The target was a MoaD/ThiS family protein from Bacteroidota.

Target sequence: MTITVLMFGRIAELTGAQRQTLHDIPDTNRLQQHVTQMYPDMANLTYSIAVNTVMIRENTALTDGDTIALMPPFSGG

Starting antibody Fv, numbered sequentially along each chain: VH: QVQLVQSGPEVKKPGTSMKISCKASGFTFSKSLIQWVRQARGQRLEWIGWIVIAFGYTNYAQKFQERVTITRDMSTSTAYMELSSLRSEDTAVYYCAAEELTRDGGYYWGQGTLVTVSS VL: DIQMTQSPSSLSASVGDRVTITCRASQSIGNELNWYQQKPGRAPKLLIYAASSLQSGVPSRFSGSGSGTDFTLTISSLQPEDFATYYCQQIYGSPYTFGQGTKLEIK

Modelled complex:
Amino acid sequence: MTITVLMFGRIAELTGAQRQTLHDIPDTNRLQQHVTQMYPDMANLTYSIAVNTVMIRENTALTDGDTIALMPPFSGG
Amino acid sequence: QVQLVQSGPEVKKPGTSMKISCKASGFTFSKSLIQWVRQARGQRLEWIGWIVIAFGYTNYAQKFQERVTITRDMSTSTAYMELSSLRSEDTAVYYCAAEELTRDGGYYWGQGTLVTVSS
Amino acid sequence: DIQMTQSPSSLSASVGDRVTITCRASQSIGNELNWYQQKPGRAPKLLIYAASSLQSGVPSRFSGSGSGTDFTLTISSLQPEDFATYYCQQIYGSPYTFGQGTKLEIK
């Protein structure tokens, strides 16, 4: 089971990557844990999650082929 | 049928701006990432930047950061790339490309737009 | 920036030949690599994504392999329509840089 993670703004700067393919991440809570393990400074950032372009507010199950976006707080106009 | 149709060729003087349109049809524009790439004669492809249509988030190569703006119009399914302070080395064919951010999404290229910058 | 270096820069081959083109990244990019074919005056065409996945509509004679820093595009039996320039592109981190290209010519 494979997902694509897009990283924007300060997140991309911190991680050095704008796109990663991840395997066997069953939900967005596990995604956040994985990302913090790979990039410990992510624990210091506030960010939002979208699954297949839809913003989520709660732990959300992931399926094969899902695209997840990790986004800093949006303040643009 | 899936298409990305770009605006026609432009001839510009140094110091001016150009803006290329990229109109999508036949796929879900709102769930797409649109990227812009250029190719000068005899040179490699060069990535300029992208926009995630649903959110309007952009990312630009640092080389272009001060001169490029990528935008979109959801109502016309059209993306735009504007490059300011043009120089002769900006002469190139400019391409838009779309990636659908959905399961089994496609990947499509526009036909290219030649921009010539000369005195 | 992540630099992408292709080898060879050009090669000559005959119809029916097996052709191998390589691409090396200056740092690990996992499998975040695309291969493109470009004919003169035409937009690039995506052949391979995620290093080894064949894009829909692309002939099965094209294959990709590799991960990390070293990647290979293989054409198992060259056809007349395959004479073109081939590019790799990393899509791991901004800017999404391309290799310098490999021009494949008729011998």

Every structure and binding outcome described here was computed, not measured.

## Candidate 1: heavy-chain Phe55Thr

In CDR-H2, Phe55 lay against the target's Ala50, Thr53, Met55 and Met71. The calculation strongly disfavored replacing it with threonine, and the starting design remained the current lead. No reliable bound arrangement emerged. Threonine was probably too short and polar to cover this largely hydrophobic patch.

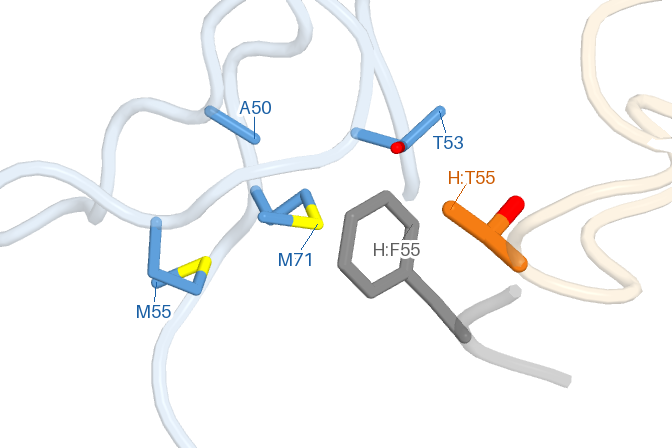
Heavy-chain Phe55Thr (old side chain gray, new orange) with target Ala50, Thr53, Met55 and Met71 in blue. Only one of the repeated predictions is pictured each time, with dashes for its possible hydrogen bonds; the text counts only contacts that most of the models share.

## Candidate 2: light-chain Tyr96Trp

Tyr96, in CDR-L3, rested on target Gln18. Tryptophan was strongly favored, and this candidate became the current lead. Trp96 hydrogen-bonded to Gln18, heavy-chain Trp50 gained packing and a hydrogen bond with the same glutamine, and light-chain Asn31 bonded to target Thr21. The larger ring, with its NH donor, may have seated Gln18 better between the two chains.

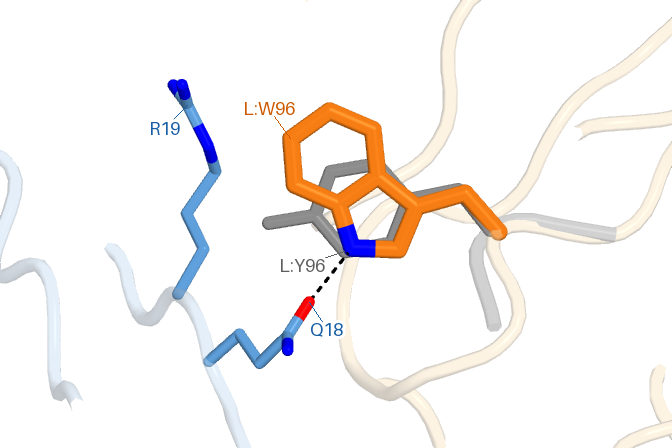
Light-chain Tyr96Trp beside target Gln18 and Arg19.

## Candidate 3: heavy-chain Thr102Gln + light-chain Glu32Leu

Thr102, in CDR-H3, only grazed target Asn52, Gly65 and Thr67. Glu32, in CDR-L1, packed against target Arg19 and Gln20 and hydrogen-bonded to both the backbone and side chain of Thr21.

The pair was heavily disfavored. Gln102 made no lasting contact, and Leu32 kept the packing without the hydrogen bonds. Heavy-chain Lys31 left target Thr53, while heavy-chain Arg103 traded its bonds to target Thr63 and Asp66 for a salt bridge with Asp64. Losing the Thr21 bonds was a plausible cost, but neither substitution was tested alone.

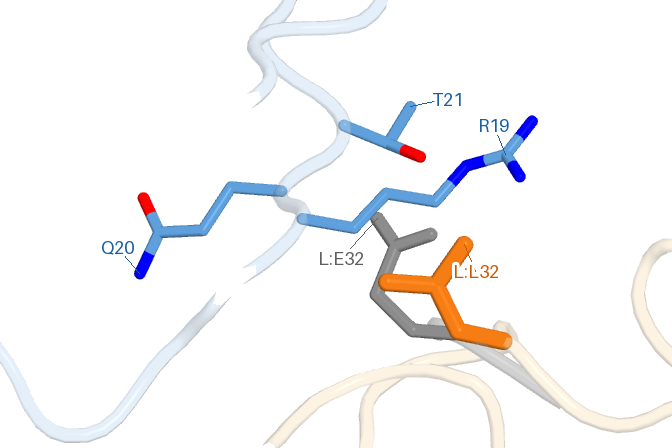
Light-chain Glu32Leu with target Arg19, Gln20 and Thr21.

## Candidate 4: heavy-chain Tyr57Gly + Leu101Asn

Tyr57, in CDR-H2, covered target Phe8 and Met71, while Leu101, in CDR-H3, sat on target Leu6 and Thr67. The calculation strongly disfavored this candidate and could not place it on the target with confidence. Removing one side chain and making the other polar probably stripped away too much hydrophobic contact, although their separate shares were unknown.

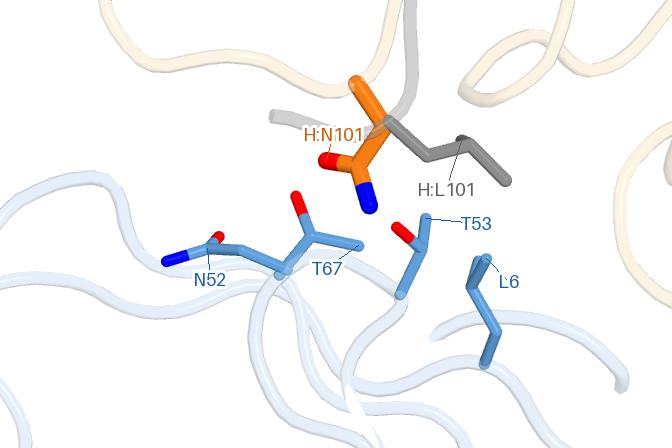
Heavy-chain Leu101Asn, overlaid on the earlier design's pose, with target Leu6, Asn52, Thr53 and Thr67.

## Candidate 5: heavy-chain Arg103Leu

From CDR-H3, Arg103 hydrogen-bonded to target Thr63, lay against Gly65 and formed a salt bridge with Asp66. Leucine was disfavored by a wide margin. Only the Gly65 contact survived, suggesting that this acidic target loop needed arginine's charge and hydrogen-bond donors as well as its bulk.

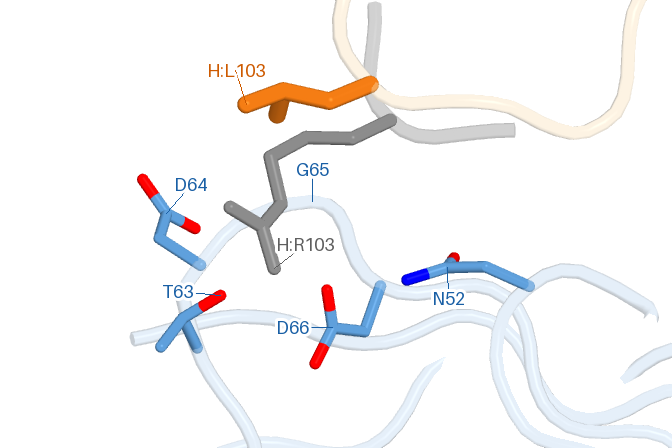
Heavy-chain Arg103Leu near target Asn52, Thr63, Asp64, Gly65 and Asp66.

## Candidate 6: heavy-chain Tyr57Leu

This substitution put leucine where Tyr57 had met target Phe8 and Met71. The calculation disfavored it. Leu57 still touched both residues, so the contacts alone did not explain the result. A flat aromatic ring may have fitted them better than a branched chain.

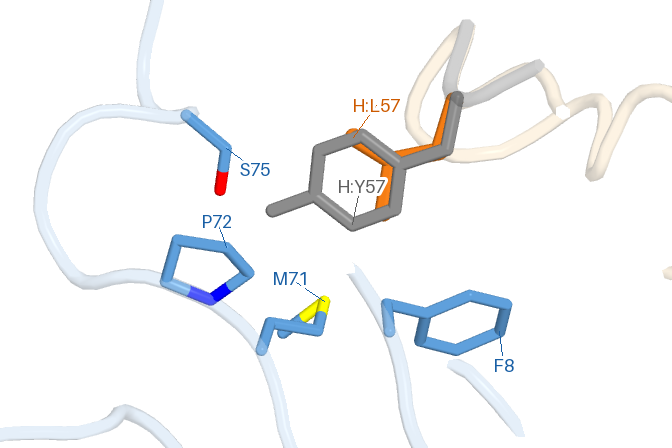
Heavy-chain Tyr57Leu with target Phe8, Met71, Pro72 and Ser75.

## Candidate 7: light-chain Ile91Asp

Ile91, in CDR-L3, leaned against target Arg19. Aspartate was favored and joined Trp96 in the current lead. Asp91 kept the packing and added a salt bridge, giving Arg19 a second acidic partner alongside heavy-chain Glu99. That charge pairing was the likely benefit. Elsewhere, heavy-chain Arg103 gained a backbone hydrogen bond to target Asn52, and heavy-chain Trp50 lost its bond to target Gln18.

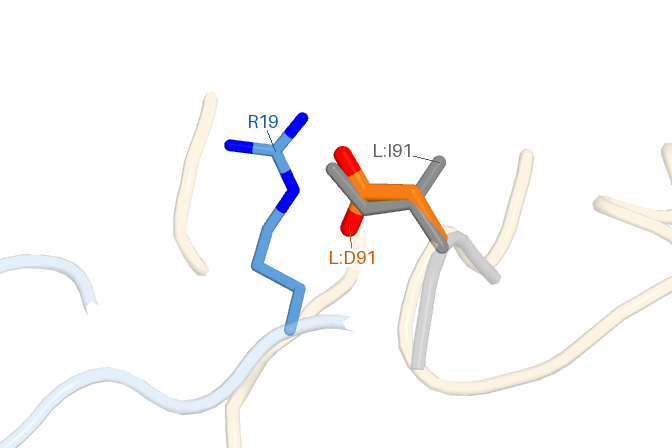
Light-chain Ile91Asp next to target Arg19.

## Candidate 8: heavy-chain Glu99Asp

Glu99, in CDR-H3, formed a salt bridge with target Arg19. Shortening it to aspartate was strongly disfavored. The bridge persisted, but heavy-chain Arg103 lost its backbone bond to target Asn52. These contacts hardly explained so large an effect, though the shorter acid may have reached Arg19 only by shifting the loop.

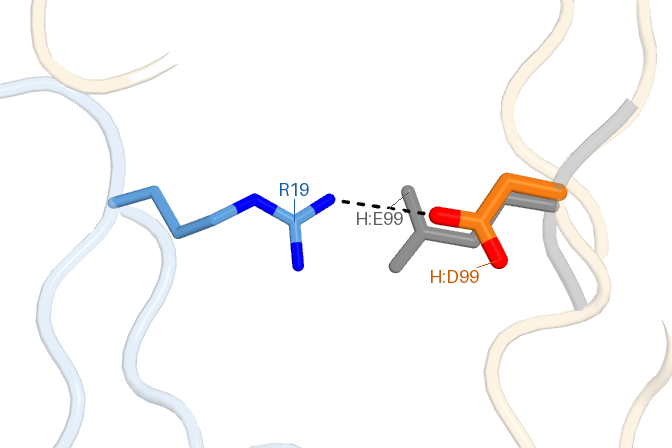
Heavy-chain Glu99Asp facing target Arg19.

## Candidate 9: heavy-chain Ala54Ile + light-chain Asn31Ile

In the current lead, Ala54 of CDR-H2 had no consistent target contact, and Asn31 of CDR-L1 hydrogen-bonded to target Thr21. The calculation favored the pair, and both were carried forward. Ile54 settled against target Thr53, while Ile31 replaced the hydrogen bond with packing on Thr21. Threonine's methyl group can suit a nonpolar neighbor, which may have helped at either site, but neither substitution could be credited separately.

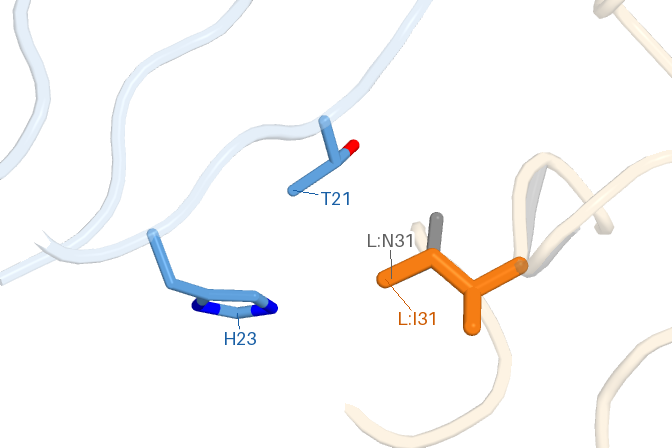
Light-chain Asn31Ile with target Thr21 and His23.

## Candidate 10: heavy-chain Leu101Tyr

Leu101 made nonpolar contact with target Leu6 and Thr67. Tyrosine here was heavily disfavored. It left Leu6, packed against target Thr53 and Thr67, and formed a backbone hydrogen bond to Thr67. Heavy-chain Trp50 and Tyr57 picked up target Leu6 and Ser75, respectively. However, heavy-chain Arg103 lost its bonds to target Asn52 and Asp66, and heavy-chain Asp104 lost its backbone bond to target Gly65. The bulkier ring apparently displaced CDR-H3.

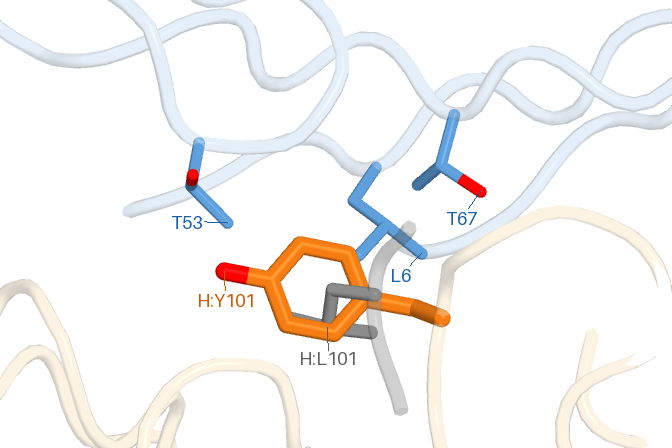
Heavy-chain Leu101Tyr with target Leu6, Thr53 and Thr67.

## Candidate 11: heavy-chain Glu99Tyr

Here an aromatic residue replaced Glu99, the salt-bridge partner of target Arg19. The calculation strongly disfavored the change. Tyr99 merely brushed target Thr4, Leu6 and Arg19, and light-chain Glu32 took up a bridge to Arg19. Heavy-chain Ile54, Tyr57 and Leu101 lost their packing on target Thr53, Phe8 and Leu6, respectively, although heavy-chain Leu33 reached Phe8 and Tyr57 bonded to the target's Pro72 backbone. Together with the aspartate result, this suggested that position 99 needed both glutamate's charge and its length.

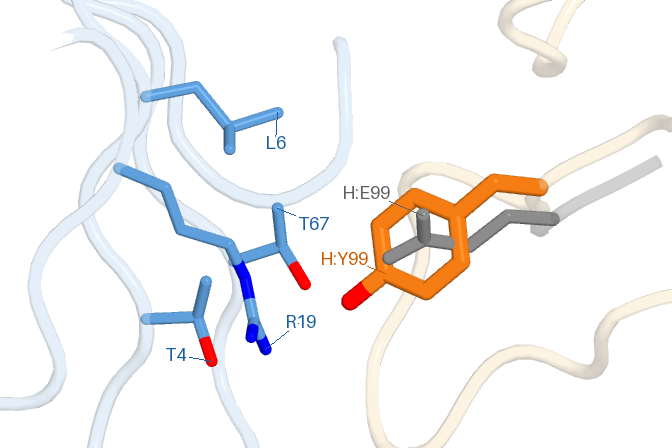
Heavy-chain Glu99Tyr among target Thr4, Leu6, Arg19 and Thr67.

## Candidate 12: light-chain Gly93Thr

Gly93, in CDR-L3, had only marginal contact with target Gln18. Threonine was favored by the calculation and entered the current lead. Its side chain hydrogen-bonded to the backbone of target Gly16, probably helping by engaging a loop that glycine had scarcely reached.

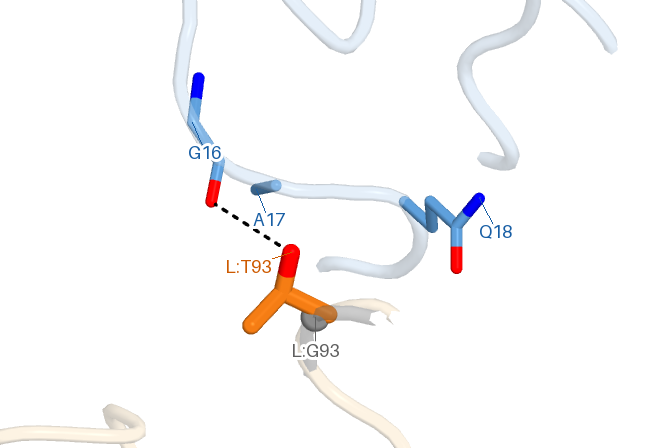
Light-chain Gly93Thr beside target Gly16, Ala17 and Gln18.

## Candidate 13: light-chain Gln55His

Gln55, in CDR-L2, made no regular contact with the target. Histidine was neither favored nor disfavored and was not kept. It also stayed clear of the target, consistent with a position outside the interface.

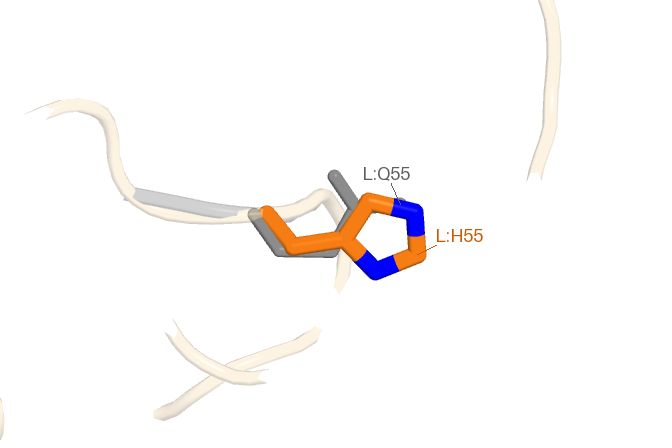
Light-chain Gln55His, with no target residue near enough to draw.

## Candidate 14: heavy-chain Thr58Asp + Thr102Phe

Thr58, in CDR-H2, had no stable target partner, while Thr102 now made a backbone hydrogen bond to target Thr67. The calculation showed no real preference, so the current lead stood. Asp58 grazed target Gly77, Phe102 packed against target Asn52 in place of the Thr67 bond, and heavy-chain Phe55 regained target Thr53. Meanwhile, heavy-chain Leu101 lost target Thr67, and heavy-chain Asp104 lost its bond to target Gly65. The gains and losses may have canceled.

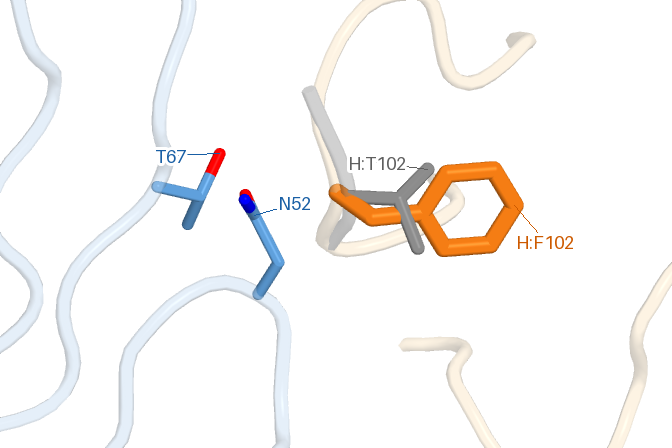
Heavy-chain Thr102Phe with target Asn52 and Thr67.

## Candidate 15: light-chain Thr93Phe

Thr93 hydrogen-bonded to the backbone of target Gly16. Phenylalanine came out about level in the calculation, and threonine was retained. Phe93 spread over target Ala12, Gly16, Ala17 and Gln18, and light-chain Ser94 gained a hydrogen bond to Gln18. These contacts seemed to compensate for the lost bond, so either polar or nonpolar contact could apparently serve here.

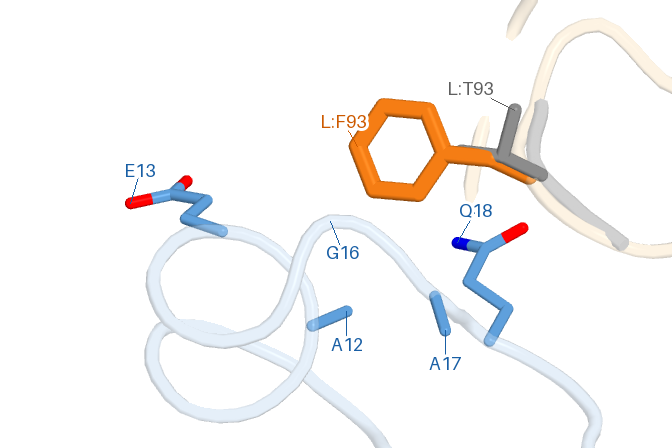
Light-chain Thr93Phe with target Ala12, Glu13, Gly16, Ala17 and Gln18.

## The final design and the target's preferences

Candidate 12 was the best overall, carrying heavy-chain Ala54Ile and light-chain Asn31Ile + Ile91Asp + Gly93Thr + Tyr96Trp. The calculation strongly favored it over the starting design and modelled its interface with confidence.

Final sequence: VH: QVQLVQSGPEVKKPGTSMKISCKASGFTFSKSLIQWVRQARGQRLEWIGWIVIIFGYTNYAQKFQERVTITRDMSTSTAYMELSSLRSEDTAVYYCAAEELTRDGGYYWGQGTLVTVSS VL: DIQMTQSPSSLSASVGDRVTITCRASQSIGIELNWYQQKPGRAPKLLIYAASSLQSGVPSRFSGSGSGTDFTLTISSLQPEDFATYYCQQDYTSPWTFGQGTKLEIK

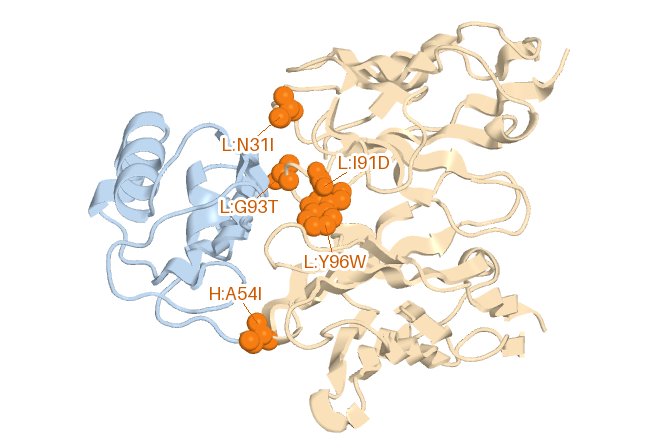
The final complex, with the target pale blue, the binder pale orange and side chains that differ from the start as orange spheres.

The predictions favored hydrophobic heavy-chain cover for the target's nonpolar face: aromatic Phe55 and Tyr57 over target Met55, Met71 and Phe8, and Leu101 on target Leu6 and Thr67. Heavy-chain Trp50 and Val52 also covered Phe8 but were never varied. Charges were best matched, with heavy-chain Glu99 and light-chain Asp91 around target Arg19, and heavy-chain Arg103 at target Asp66.

In the light chain, the predictions favored Trp96 against target Gln18 and either threonine or phenylalanine at position 93 near target Gly16. Light-chain Glu32 seemed worth keeping for its bonds to target Thr21, and isoleucines at heavy-chain 54 and light-chain 31 were favored together, though all three were tested only in pairs of substitutions.

On the heavy chain, the predictions argued against shrinking the aromatics at 55 and 57, putting a bulky ring at 101, removing the charge at 103, or replacing Glu99, even with a shorter acid.